# Mutating a minibinder against RimI

The target was ribosomal protein S18 acetylase RimI from Mesorhizobium.

Target sequence: MFVRTASERDLPEASRLIGESLHAAYDAIYGADMVDGIARALYSRAALKTAIGRPLSEFLVADDGVAIAGVAFAAAPDDNDRVVDVLGLYVLPALQGRGIGGMLLQELEESFFETERIRLEVDARNLRALGFLEGEGYERKGERREEVLQATLVTLDKSLV

Starting binder: MSDEEELDELQEAAEELLDRIEGLVDEYERRSDSEEAERVRRKFEGLKAYVRLKFKYARRYGQ

In silico complex, binder last:
């Protein structure tokens, strides 16, 4: 298992992996049609192709020599290039709990040399993701209401300096 | 016209269309208390999420 930069050839498999992982984690919370809308908006092959081409971004896959086991990607928002937002961190459901997410996240953190902080948002009901991130040294910084999802999103971040 | 102004105008138009579609979904639900009406509502909520998230990410991450 090794982490590497994604190429365009990886995107169909990455898109399927993300969709599968989102449905497994969120169907019971948002319903399958809402999850489908999220996946199509943010994680279709076309959306991932846009993501891979963003300036000030990194897009990584965990490669087991045969298939992709997980993906991670982050980008700086347009209005602040000293911060990166993690826009995706996903591991195939059957392979979760094996340290792959930590491997991806740590490599992602090491990919940004001039960035001061890395942050994510997680649904407050996703206790597994919250516990994982706190175990990786992330701290909760606030909450907000996301009306599209009718969800409370927790912001977590970590200093990279 | 700036890219931000173009996105604002496009999103306003898209939101107007979503509001009109929601009115039709609301009417269908009032006239039909069926599993099919519930399915139509769920699909519409997915469509709203799709549209709104596309605009949000286009503004924040540029592309």
């Amino acid at each position: 298992m090794f982490v590497r930069t994604a190429s365009e050839r990886d995107l169909p498999e990455a898109s399927r992996l993300i969709g599968e992982s989102l449905h497994a984690a969120y169907d019971a919370i948002y319903g399958a049609d809402m999850v489908d809308g999220i996946a199509r908006a943010l994680y279709s092959r076309a959306a991932l192709k846009t993501a891979i081409g963003r300036p000030l971004s990194e897009f990584l896959v965990a490669d087991d020599g045969v298939a992709i086991a997980g993906v991670a990607f982050a980008a700086a928002p347009d209005d602040n290039d000293r911060v990166v937002d993690v826009l995706g961190l996903y591991v195939l459901p059957a392979l979760q709990g094996r340290g792959i997410g930590g491997m991806l996240l740590q490599e992602l953190e090491e990919s940004f040399f001039e960035t001061e902080r890395i942050r994510l948002e997680v649904d407050a009901r996703n206790l597994r993701a919250l516990g994982f991130l706190e175990g990786e040294g992330y701290e909760r910084k606030g909450e907000r209401r996301e009306e599209v999802l009718q969800a409370t999103l927790v912001t977590l971040d970590k200093s990279l300096v | 016209m700036s890219d931000e102004e173009e996105l604002d105008e496009l999103q306003e138009a898209a939101e107007e269309l979503l509001d009109r579609i929601e009115g039709l979904v609301d009417e269908y639900e009032r006239r039909s208390d069926s599993e099919e009406a519930e399915r139509v509502r769920r699909k519409f909520e997915g469509l709203k999420a799709y549209v709104r998230l596309k605009f949000k990410y286009a503004r924040r991450y540029g592309q």

Every structure and binding outcome described here was computed, not measured.

## Lys54Arg and Arg60Lys

These mutations in the binder's second helix were predicted to strengthen binding, making this candidate the current lead. Binder Arg54 added a hydrogen bond to the backbone of target Ala41, plausibly through its longer reach. Lys60 preserved the salt bridge to target Asp85 and gained packing against Pro77. Either could have helped.

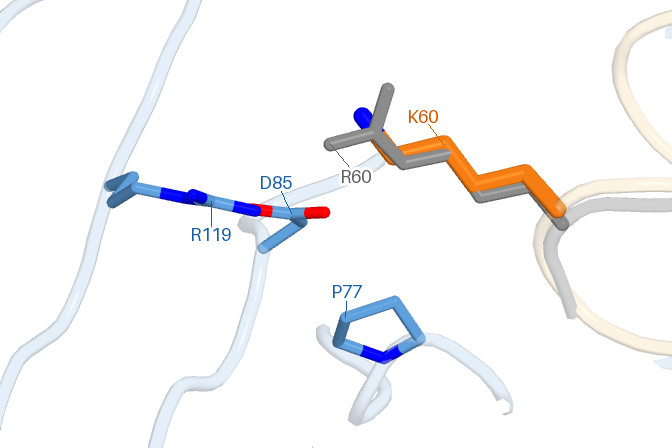
Arg60Lys near target Pro77, Asp85 and Arg119, with the old side chain gray, the new one orange and target residues blue. In every panel, a dashed line is a polar contact in that particular model; the text counts only contacts that most of the models share.

## Arg54Lys and Lys60Glu

This pair was predicted to weaken binding sharply. No reliable bound structure emerged, so contacts could not be compared. Glutamate would face target Asp85 with a like charge, a plausible cause.

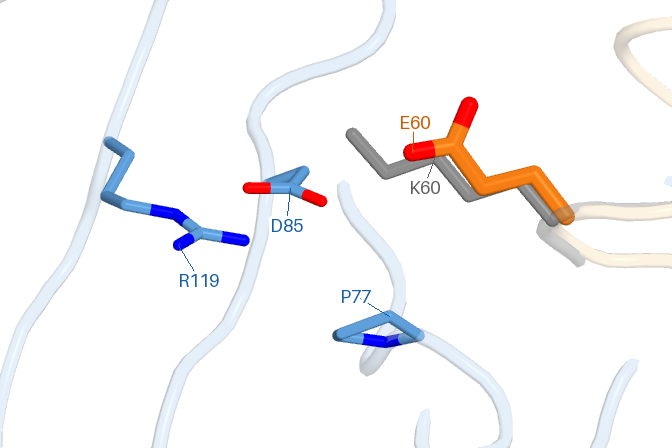
Lys60Glu near target Pro77, Asp85 and Arg119.

## Ala49Leu and Gln63Pro

The candidate was predicted to weaken binding. On the second helix, Leu49 reached beyond target Met34 to Ile38, Val148 and Leu149. In the binder's tail, however, proline only grazed target Thr50, where glutamine had packed. Extra hydrophobic contact did not ensure improvement.

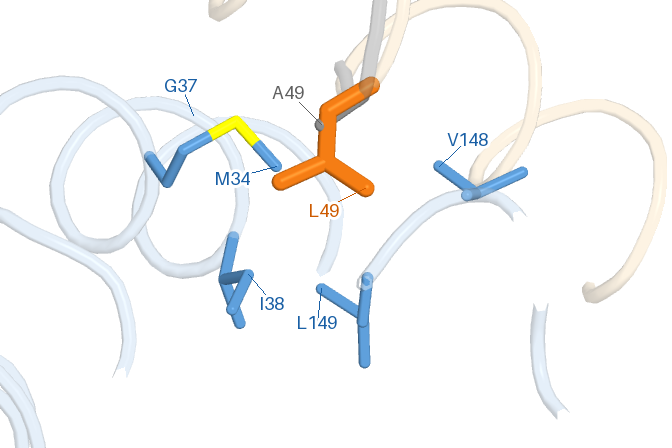
Ala49Leu near target Met34, Ile38, Val148 and Leu149.

## Tyr50Ala and Arg59Tyr

Predicted binding weakened with these second-helix mutations. Tyr50 had covered target Gly37, Arg40 and Ala41, whereas alanine reached only Gly37. Position 59 stayed peripheral, so losing the broad ring was the likelier cause.

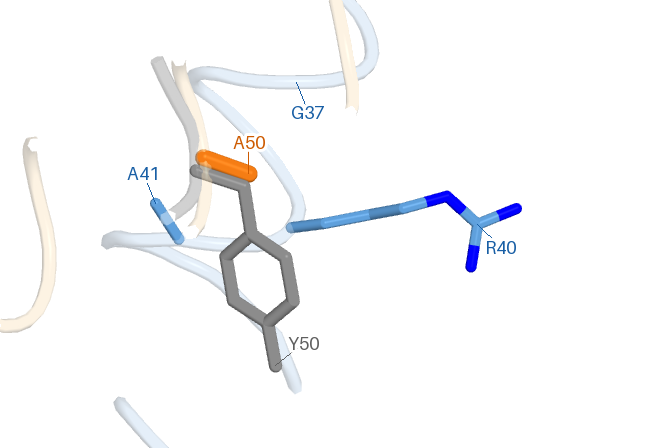
Tyr50Ala near target Gly37, Arg40 and Ala41.

## Leu47Phe and Gln63Leu

Together, these were predicted to strengthen binding and became part of the current lead. Neither residue at helix position 47 made steady target contact. Leu63 extended the tail's packing from target Thr50 to Ala51 and Arg54, suggesting that a nonpolar side chain suited that patch, though it was not tested alone.

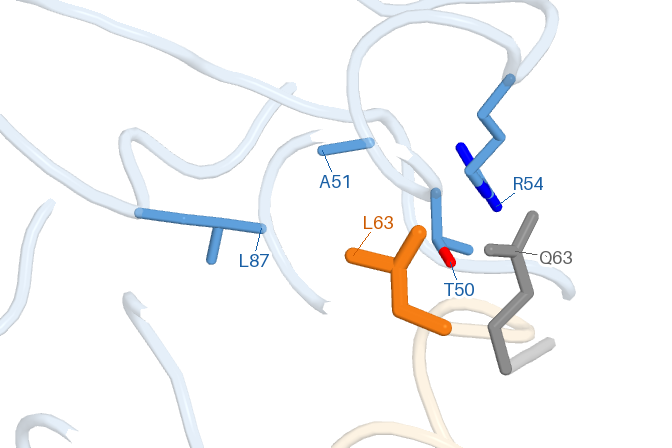
Gln63Leu near target Thr50, Ala51 and Arg54.

## Tyr57Leu and Lys60Glu

This second-helix combination was predicted to weaken binding. The shorter Leu57 kept target Leu42 but lost Leu87. Glu60 retained the backbone hydrogen bond to target Asp78 while giving up the Asp85 salt bridge and Pro77 packing. Relieving the like-charge pairing with target Arg119 apparently did not compensate.

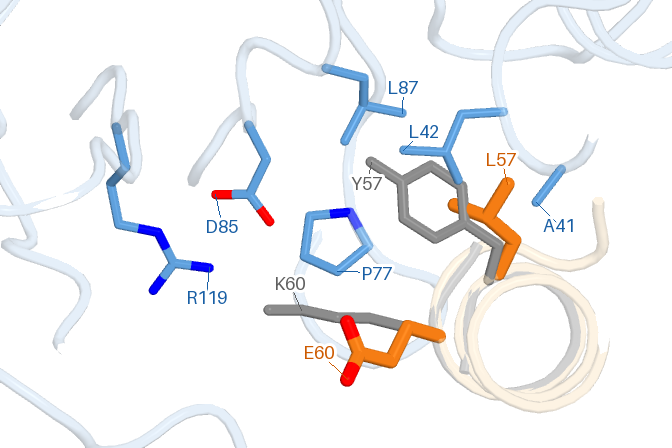
Tyr57Leu and Lys60Glu near target Leu42, Pro77, Asp85 and Leu87.

## Glu45Gln and Ala49Ile

Predicted binding was essentially unchanged, and the current lead stayed. Helix position 45 lost only a glancing contact with target Met34. Ile49 added packing against target Gly37, Ile38, Val148 and Leu149, so the contacts left the lack of gain unexplained.

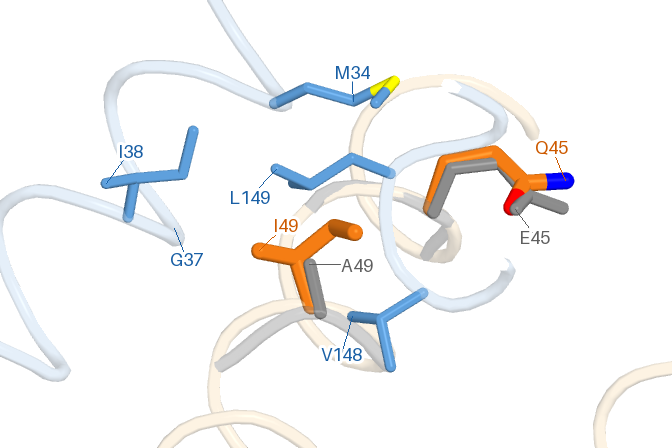
Glu45Gln and Ala49Ile near target Met34, Ile38 and Val148.

## Gly46His and Gly62Tyr

Replacing both glycines was predicted to weaken binding severely. The complex could not be modelled with confidence. Helical Gly46 had lain near target Asp33, Met34 and Gly37, and the tail's Gly62 had hydrogen-bonded through its backbone to target Asp78. A ring might have crowded either site.

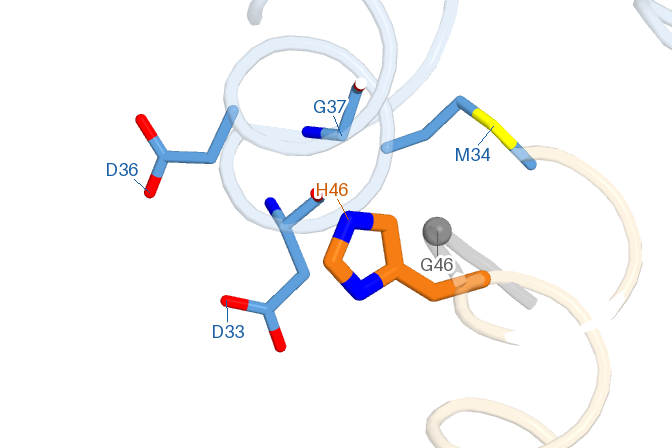
Gly46His near target Asp33, Met34 and Gly37.

## Ala49Val and Lys56Gln

These second-helix mutations were predicted to strengthen binding, and both entered the current lead. Val49 added target Gly37, Ile38 and Val148 to the existing Met34 contact, a compact fit on a nonpolar surface. Gln56 gave up a salt bridge with target Glu146 but also removed a positive charge near Arg144. Their contributions were not separated.

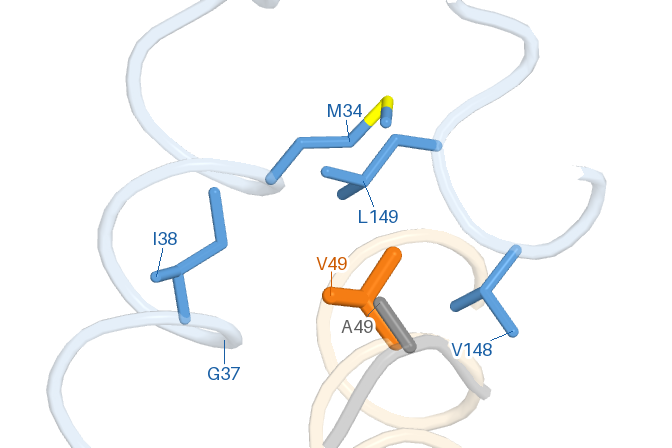
Ala49Val near target Met34, Gly37, Ile38 and Val148.

## Lys60Asn and Tyr61Asn

Two asparagines at the second helix's end were predicted to weaken binding. Asn60 made no steady target contact. Tyr61 had packed against target Ala75, Ala76, Pro77, Asp85 and Leu87 and hydrogen-bonded to Asp85, but Asn61 managed only a hydrogen bond to target Arg54. Both replacements were probably too short.

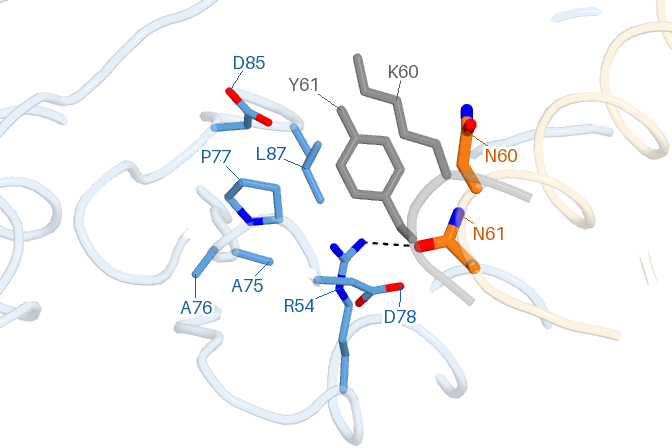
Lys60Asn and Tyr61Asn near target Arg54, Pro77, Asp85 and Leu87.

## Tyr57Arg

This single helix mutation was predicted to strengthen binding and was kept in the current lead. Like tyrosine, arginine packed against target Leu42 and Leu87, which its long aliphatic stem allows. The unchanged contacts did not explain the gain.

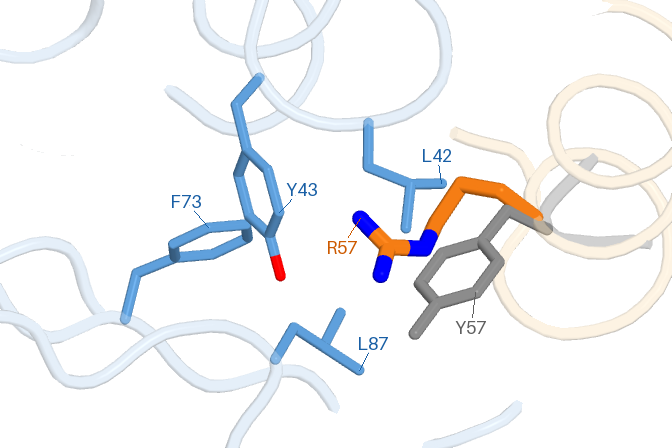
Tyr57Arg near target Leu42, Tyr43, Phe73 and Leu87.

## Leu53Val and Tyr61Asp

A large loss of binding was predicted for these helix mutations. No dependable bound arrangement was found. Valine might have fallen short of target Ile38, Leu42 and Val148, which Leu53 had contacted, while Asp61 would replace a well-packed ring with a negative charge near target Asp85.

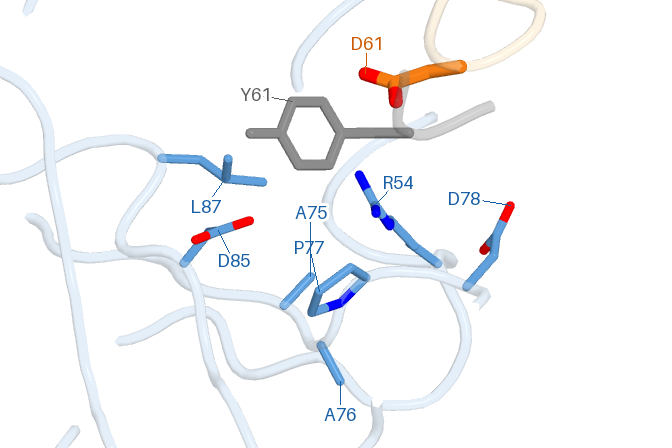
Tyr61Asp near target Ala75, Pro77, Asp85 and Leu87.

## Phe47Leu and Arg57Ala

This candidate was predicted to weaken binding. Phe47 had only brushed target Arg40, so leucine gave up little. Ala57 lost target Leu87 and scarcely reached Leu42, suggesting that this helix position needed length.

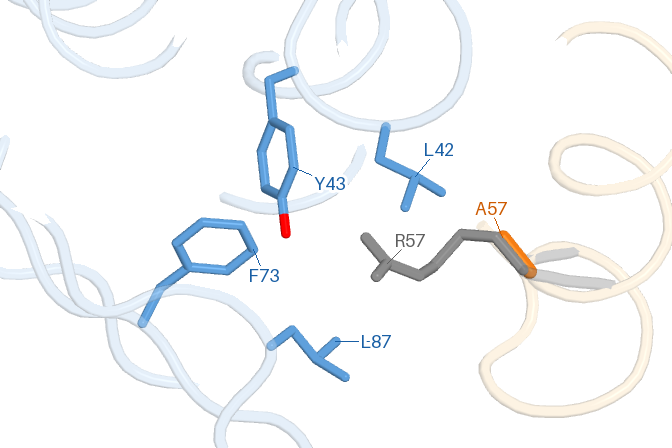
Arg57Ala near target Leu42 and Leu87.

## Arg57His and Leu63Gln

Binding was predicted to weaken greatly. His57 kept target Leu42 but lost Leu87, while Gln63 kept Thr50 but lost target Ala51 and Arg54. Packing thus thinned at both the helix and the tail, and either loss could have mattered.

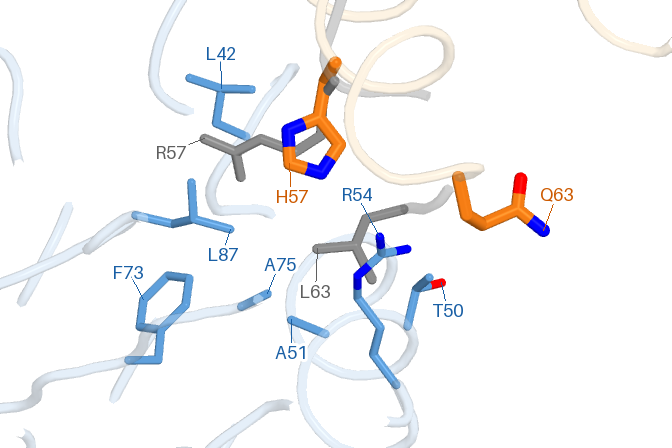
Arg57His and Leu63Gln near target Leu42, Thr50, Ala51 and Leu87.

## Lys43Tyr and Gly46His

These second-helix mutations were predicted to weaken binding substantially. Tyr43 lost lysine's salt bridge to target Asp33. His46 packed against target Asp33, Asp36 and Gly37 and hydrogen-bonded to the Gly37 backbone, but binder Val49 and Tyr50 each lost a contact. Its bulk may have disturbed the fit between the helices.

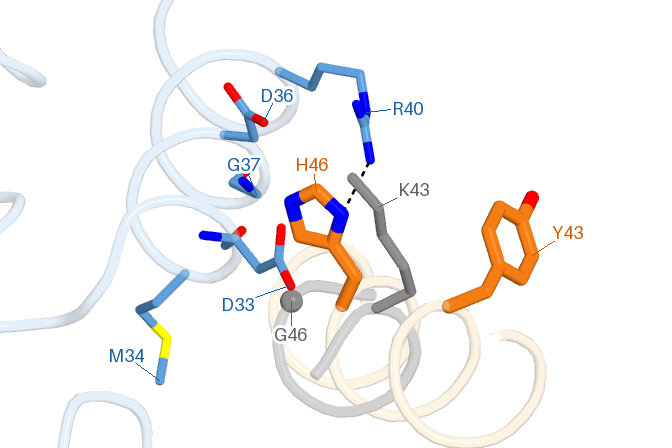
Lys43Tyr and Gly46His near target Asp33, Asp36 and Gly37.

## Arg42Lys and Leu53Gln

Predicted binding fell steeply with this helix pair. Lys42 still touched target Asp33, but without arginine's salt bridge. Gln53 retained target Leu42 and lost Ile38 and Val148, consistent with a polar amide suiting that hydrophobic patch poorly.

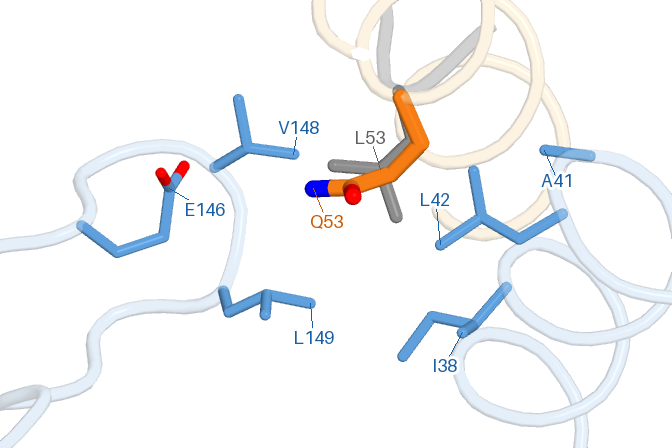
Leu53Gln near target Ile38, Leu42 and Val148.

## Arg57Met and Leu63Pro

The pair was predicted to weaken binding markedly. Met57 preserved packing against target Leu42 and Leu87. Pro63 lost most of the tail's packing, and binder Tyr61 lost its backbone hydrogen bond to target Arg54. Proline's rigidity may have been responsible, although losing arginine could also have contributed.

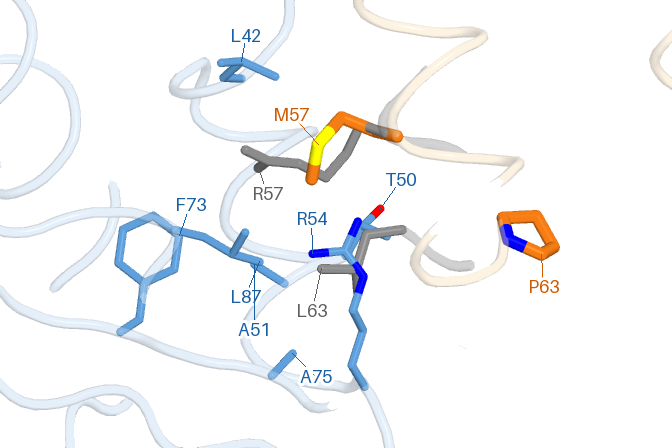
Arg57Met and Leu63Pro near target Leu42, Thr50, Arg54 and Leu87.

## Gln56Arg

This helix mutation left predicted binding about the same and was not kept. In the current lead, Gln56 hydrogen-bonded to target Glu146. Arginine formed a salt bridge there but brought positive charge near target Arg144, so attraction and repulsion may have cancelled.

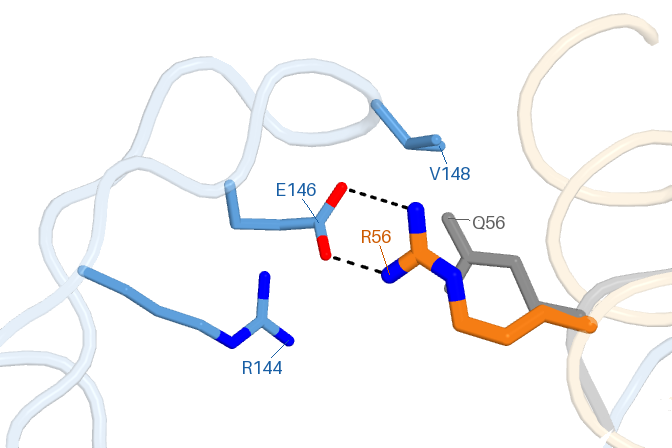
Gln56Arg near target Arg144, Glu146 and Val148.

## The resulting design

The best design carried Leu47Phe, Ala49Val, Lys54Arg, Lys56Gln, Tyr57Arg, Arg60Lys and Gln63Leu. It had a confidently modelled interface and was predicted to bind far more strongly than the starting binder.

Final binder: MSDEEELDELQEAAEELLDRIEGLVDEYERRSDSEEAERVRRKFEGFKVYVRLRFQRARKYGL

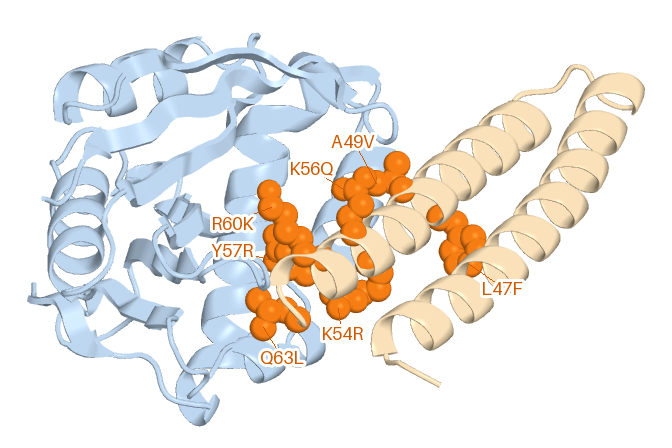
The final complex, with the target pale blue, the binder pale orange and side chains that differ from the start as orange spheres.

## What this target wants

The predictions favored an interface carried by the binder's second helix and tail, with positive charges facing the target's aspartates: Arg42 and Lys43 at Asp33, and Lys60 at Asp85. Between them, binder Val49 and Leu53 covered the hydrophobic patch around target Ile38 and Val148, while Tyr50 and Arg54 met target Ala41.

At position 57, arginine's long side chain spanned target Leu42 and Leu87 and was preferred over tyrosine. Position 61 favored tyrosine, packing widely and hydrogen-bonding to target Asp85, and position 63 favored leucine against target Thr50, Ala51 and Arg54. Position 56 accepted glutamine or arginine.

The predictions argued against negative charge at 60 or 61, short side chains at 50, 57 or 61, a smaller or polar residue at 53, proline at 63, and rings replacing Gly46 or Gly62. These cautions rested on paired mutations, so each remains an inference.